A binder for this site on the PRC barrel domain of ribosome maturation factor RimM, from Leptospira interrogans serogroup Icterohaemorrhagiae serovar copenhageni, must cover aliphatic and aromatic side chains while accommodating the polar groups among them. The starting design is a 123-residue nanobody. Every structure and effect on binding described here comes from computation rather than experiment.

Target: KNEFYITDLIGLQAIDESGKKLDWKLKDVQDNPAHPILVFVKENGEEILIPFLQVFVGDLDLEKNTIVLIQPEIWN

Starting nanobody: QVQLQESGGGLVQAGGSLRLSCTTSGRTDGIIAVSWFRQAPGEEREFVGAISWSSGRTDYADSVKGRFTISRDNAKNTFYLQMNSLKTEDTAVYYCAATQFAGFSPSDLDYYWGQGTQVTVSS

Predicted complex (target, then binder):
Amino acid sequence: KNEFYITDLIGLQAIDESGKKLDWKLKDVQDNPAHPILVFVKENGEEILIPFLQVFVGDLDLEKNTIVLIQPEIWN
Amino acid sequence: QVQLQESGGGLVQAGGSLRLSCTTSGRTDGIIAVSWFRQAPGEEREFVGAISWSSGRTDYADSVKGRFTISRDNAKNTFYLQMNSLKTEDTAVYYCAATQFAGFSPSDLDYYWGQGTQVTVSS
């Protein structure tokens, strides 16, 4: 079983389902009773909170340093 | 605050079907997802599935994939969990939960839970 730590996720580059880069990087992962919350920061410094649910979050790839966001326009 | 009320639980024979409802009321603006969870006695709460408010996209835990379907009826502010091919291990209290923006800050998310509805699957 391979595990990853929250520190391994920090800095992941958000991309959409087509692989296009978003101007968002993962800053933090917050705990809560239902599911983790991913905290992204935009290039302008604003934060976006996205529930870590597969309806919003696709594959992550630690080698490419990317994380897929599904329908990311709902957070703007 | 959004209010959630589950209904439709009951006793069903293995192999049967049951449809649960989750009716939303109160302040519903800012809801981003509705999720279903279940909890059997002595066990941790288990994710069952979720539906995105804006897209209608759904996702399911592996244990129920192919047997359970989440849908919604916008006219009635109601979400459904259709459970088919039920097994005794599906016995649990089922909860719906809503994830909602909590006011004006994007750093604030709230989670609201229904009271739960019992599903019992007999062999």
């Amino acid at each position: 079983k391979n595990e990853f730590y929250i520190t391994d996720l920090i800095g992941l580059q958000a991309i959409d389902e087509s692989g296009k880069k978003l101007d968002w990087k993962l800053k933090d992962v917050q705990d809560n009773p239902a599911h983790p919350i991913l905290v992204f920061v935009k290039e302008n410094g604003e934060e976006i909170l996205i529930p870590f649910l597969q309806v919003f979050v696709g594959d992550l790839d630690l080698e490419k340093n990317t994380i897929v966001l599904i329908q990311p326009e709902i957070w703007n | 605050q959004v209010q959630l009320q589950e209904s439709g639980g009951g006793l069903v024979q293995a192999g049967g079907s049951l449809r649960l409802s989750c009716t939303t009321s109160g302040r519903t603006d800012g809801i981003i997802a509705v999720s279903w969870f279940r909890q059997a006695p002595g066990e941790e709460r288990e994710f069952v599935g979720a539906i995105s408010w804006s897209s209608g996209r759904t996702d399911y835990a592996d244990s129920v994939k192919g047997r359970f379907t989440i849908s919604r009826d916008n006219a009635k502010n109601t979400f459904y969990l259709q459970m088919n091919s039920l097994k005794t291990e599906d016995t649990a209290v089922y909860y719906c939960a809503a994830t909602q923006f909590a006011g004006f800050s994007p750093s604030d998310l709230d989670y609201y839970w229904g009271q739960g509805t019992q599903v019992t699957v007999s062999s």

Numbering runs sequentially along each chain and follows no antibody scheme.

## Mutant S52→A

Binder S52, in CDR2, rests against target V55 and F56. With alanine in its place, the complex is predicted to be slightly more stable, and the mutant becomes the baseline. A52 keeps both contacts, while binder S55 now hydrogen-bonds to target Q71 through backbone. A methyl group may suit these nonpolar neighbours better than a hydroxyl.

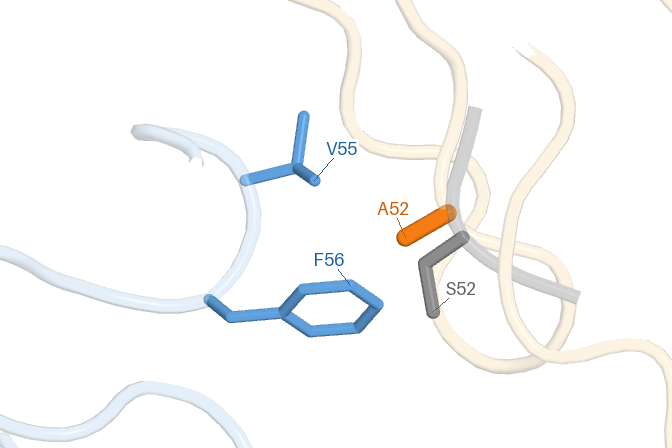
S52→A beside target V55 and F56, with the old side chain gray, the new one orange and target residues blue. Only one of the repeated predictions is pictured each time, with dashes for its possible hydrogen bonds; the description keeps to bonds found in a majority of the models.

## Mutant Q100→K, F104→G

Neither Q100 nor F104, both in CDR3, touches the target consistently. When both are substituted, predicted affinity rises, and the pair is carried forward. The new residues also lack steady contacts, but binder F101 reaches target I74, and binder P106 forms a backbone hydrogen bond with target L49. The loop may settle differently, though neither substitution can be credited alone.

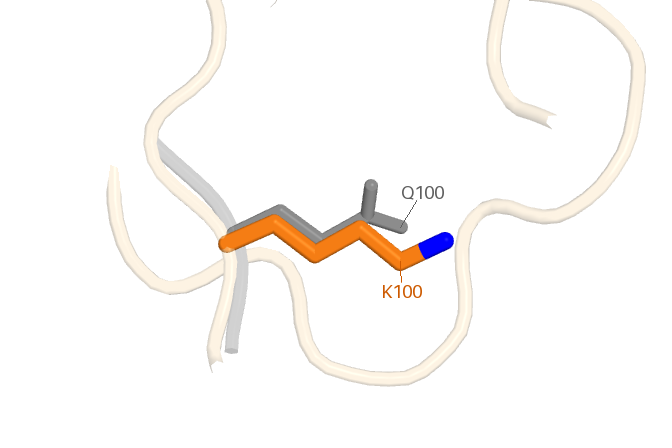
Q100→K, with no target residue near enough to draw.

## Mutant T58→V, S107→Y

Binder T58 (CDR2) grazes target V55, and binder S107 (CDR3) grazes target E47, I48 and L49. If the binder takes on both substitutions, engagement is expected to stay about the same, so the baseline stands. Y107 lies against target E46 and I48 and hydrogen-bonds to the former. Losses elsewhere, including the backbone bond of binder P106, may cancel these gains.

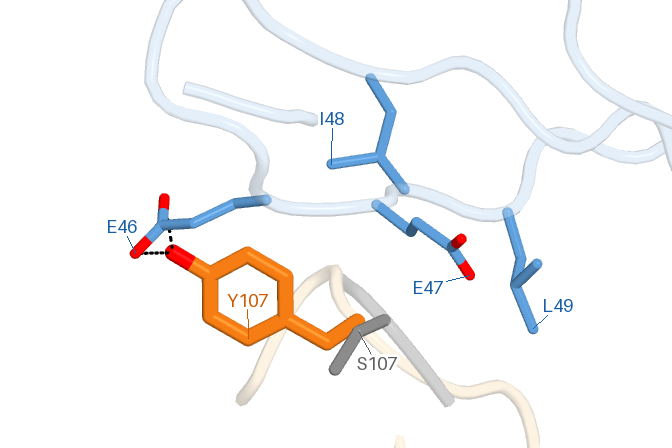
S107→Y beside target E46, E47, I48 and L49.

## Mutant T58→M, D108→M

Methionines replace binder T58 and CDR3 residue D108, which only brush target V55 and L49, respectively. Of baseline and mutant, the better predicted binder is the baseline. Both methionines remain peripheral, so they may add hydrophobic surface without burying it; the contacts offer no clear explanation.

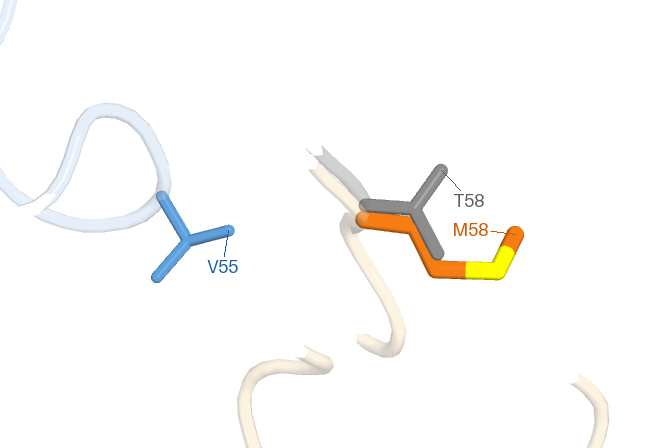
T58→M beside target V55.

## Mutant A33→V, Y111→D

Binder A33 (CDR1) touches target F56, while binder Y111 (CDR3) spreads over target N32, A34, H35 and I37. The mutant has higher modelled affinity than the baseline and replaces it. V33 reaches target L53 as well as F56, and D111 hydrogen-bonds to target N32 while still touching A34. Target H35 gains a hydrogen bond with binder S35 and contacts with framework F37 and F47. Removing the tyrosine ring plausibly lets the histidine settle against the nanobody, although the valine may also contribute.

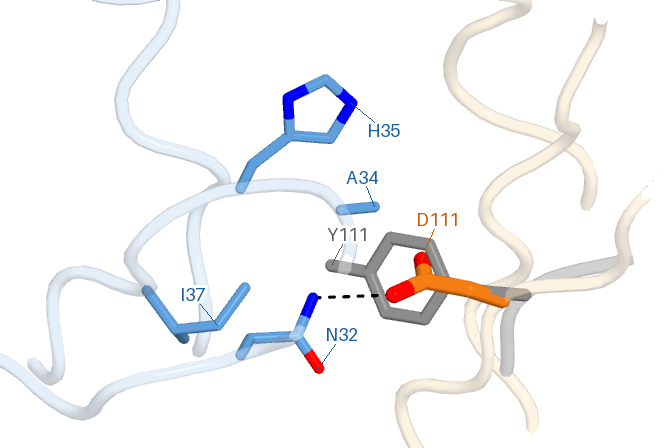
Y111→D beside target N32, A34, H35 and I37.

## Mutant A52→S, D111→Y

Two binder residues revert: A52, which touches target V55 and F56, and D111, which bonds to target N32. Relative to the baseline, this lowers predicted affinity. S52 touches only target V55, and although Y111 regains target H35, that histidine loses binder S35 and F37. The hydrogen bond from framework R45 to the backbone of target P33 also disappears. Tyrosine may compete for the histidine, but either reversion could carry the cost.

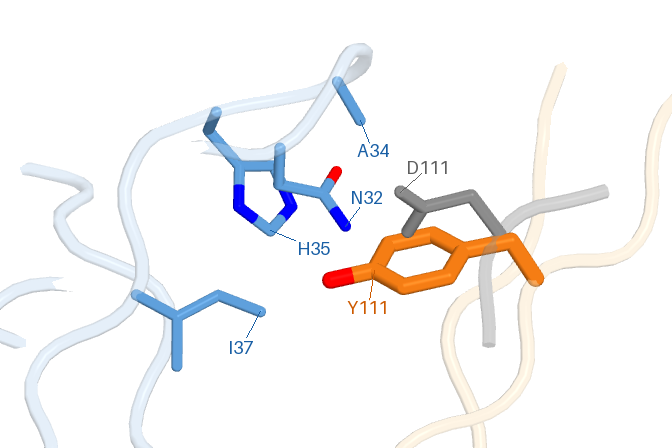
D111→Y beside target N32, A34, H35 and I37.

## Mutant A50→I

Binder A50, in CDR2, makes glancing contact with target L53 and V55. Assuming it becomes isoleucine, the complex is predicted to be far less stable. No reliable binding arrangement emerges, so new contacts cannot be assigned. One inference is that the position has no room for a large branched side chain.

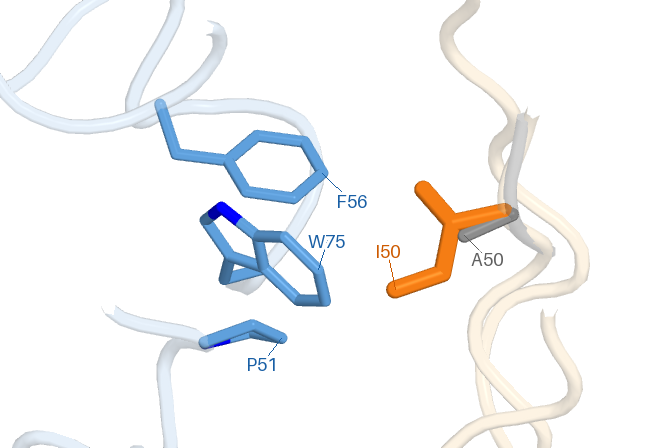
A50→I, with the old binder laid onto the new pose and target P51, F56 and W75 drawn.

## Mutant T58→L, G104→R

Binder T58 skims target V55, and binder G104 has no regular partner. When leucine and arginine take their places, computed affinity falls. Neither gains a contact, and the losses include the salt bridge between binder R57 and target E17 and the bond from binder R45 to target P33. Glycine may permit a CDR3 shape that phenylalanine and arginine disfavour, but position 104 is never varied alone.

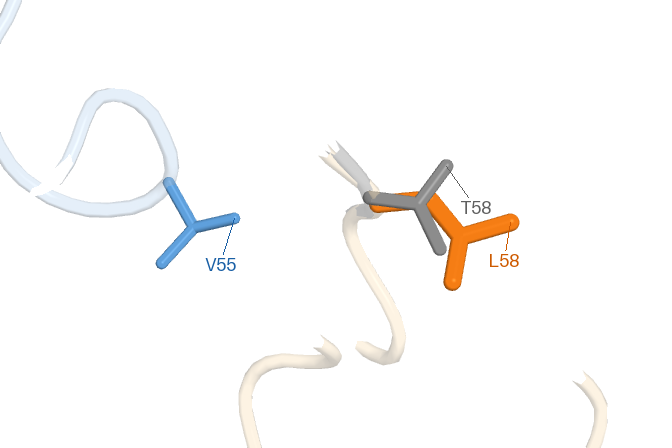
T58→L beside target V55.

## Mutant A52→V, D59→T

In CDR2, binder A52 meets target V55 and F56, and binder D59 meets target Q54. If the binder adopts both substitutions, engagement is expected to suffer. V52 keeps its partners and T59 shifts to target V55, but binder V33 loses target F56, and binder R57 loses target E17 and I70. Valine's bulk may displace its neighbours, or the missing aspartate may have helped orient the arginine.

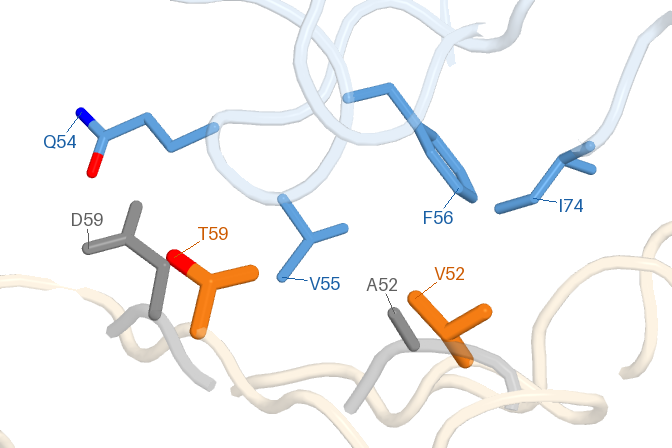
A52→V and D59→T beside target Q54, V55, F56 and I74.

## Mutant V33→F

Binder V33 sits against target L53 and F56. Between the baseline and the phenylalanine mutant, the baseline is by far the better predicted binder. The mutant cannot be placed on the target with confidence. A space that accepts alanine or valine is probably too small for an aromatic ring.

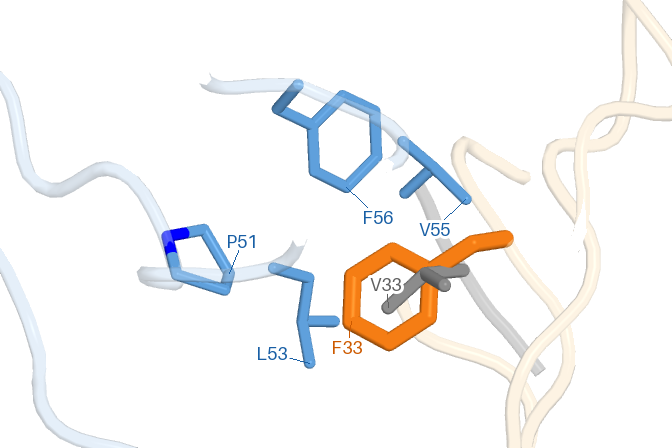
V33→F with target P51, L53, V55 and F56.

## Mutant S107→F, D111→Y

Binder S107 lightly touches target L49, while binder D111 engages target N32 and A34. This mutant's modelled affinity is lower than the baseline's. F107 finds target I48, but Y111 again covers target H35, which gains a bond with binder T99 yet loses binder S35 and F37. The same losses in both tyrosine revertants implicate position 111 without isolating it.

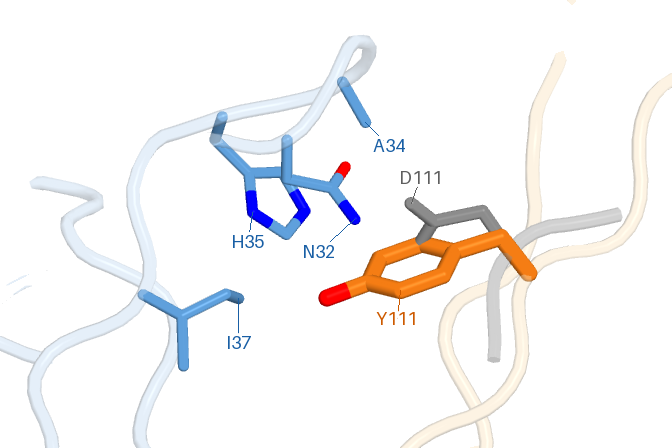
D111→Y with target N32, A34, H35 and I37.

## Mutant I32→L, S105→W

Binder I32 (CDR1) spans target P51 and F56, whereas binder S105 (CDR3) has no lasting contact. Against the baseline, the two substitutions reduce predicted affinity. L32 retains only target P51, W105 scarcely reaches target E46, and binder R57 loses its salt bridge. Isoleucine's branching may fit better than leucine's, although the tryptophan could also be responsible.

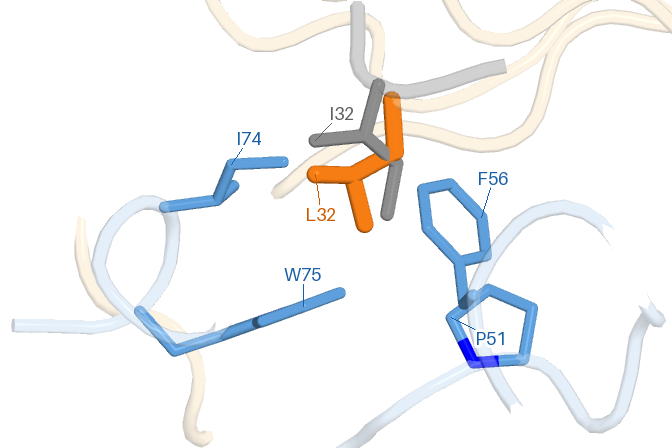
I32→L with target P51, F56, I74 and W75.

## Mutant I32→Y, S35→T

Both substitutions fall in CDR1, where I32 contacts target P51 and F56, and binder S35 hydrogen-bonds to target H35. Once the binder acquires them, the complex is predicted to be much less stable. Y32 lies against target W75 instead, and T35 only grazes target L53. Target H35 turns to binder T99, losing its bond to position 35 and both framework phenylalanines. The larger side chains probably disturb two patches at once, in unknown proportion.

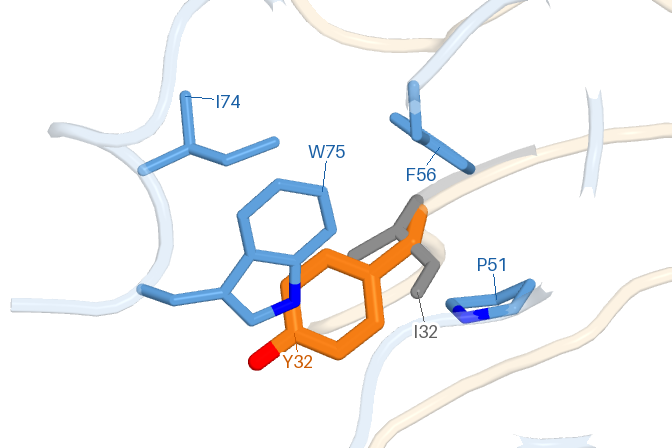
I32→Y with target P51, F56, I74 and W75.

## Mutant T99→L

Binder T99, in CDR3, just reaches target H35 and P51. If it becomes leucine, engagement is expected to be roughly preserved, and the baseline is kept. L99 packs against target A34, H35 and P51, but binder I32 loses target F56 and binder R45 loses its bond to target P33. The new packing appears to be offset elsewhere.

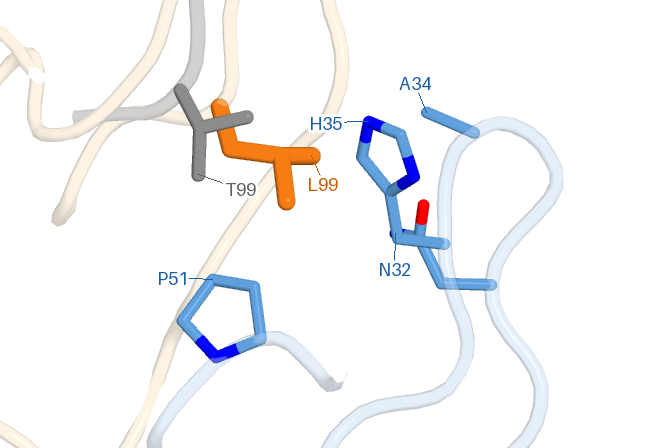
T99→L beside target N32, A34, H35 and P51.

## What the target favours

The best design carries A33→V, S52→A, Q100→K, F104→G and Y111→D. It is predicted to bind far better than the start, with a confidently modelled interface.

Final nanobody: QVQLQESGGGLVQAGGSLRLSCTTSGRTDGIIVVSWFRQAPGEEREFVGAIAWSSGRTDYADSVKGRFTISRDNAKNTFYLQMNSLKTEDTAVYYCAATKFAGGSPSDLDDYWGQGTQVTVSS

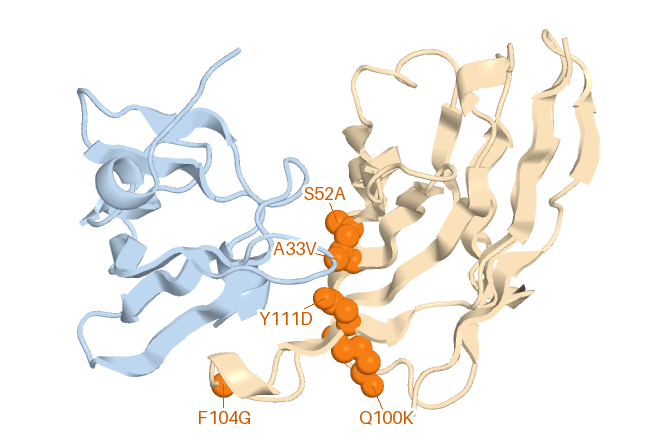
The final complex, with the target pale blue, the binder pale orange and side chains that differ from the start as orange spheres.

The predictions favour compact nonpolar side chains against target P51, L53, V55 and F56: isoleucine at binder position 32, valine at 33, and alanine at 50 and 52. Around target H35 they favour binder S35 for hydrogen bonding and framework F37 and F47 for packing, with a short polar side chain, D111, bonding to target N32. Binder F101, L109 and W113 cover target W75, L49 and A34, respectively. Polar anchors run from binder R57 to target E17, binder S54 to target Q71, and binder R45 to the backbone of target P33. Binder K100 and G104 are favoured as a pair, apparently indirectly.

The predictions most strongly disfavour large side chains at binder positions 33 and 50, and I32→Y combined with S35→T. More tentatively, they disfavour tyrosine at 111. Mutants with extra hydrophobic bulk at the marginal positions 58, 99, 105, 107 and 108 bring no predicted gain.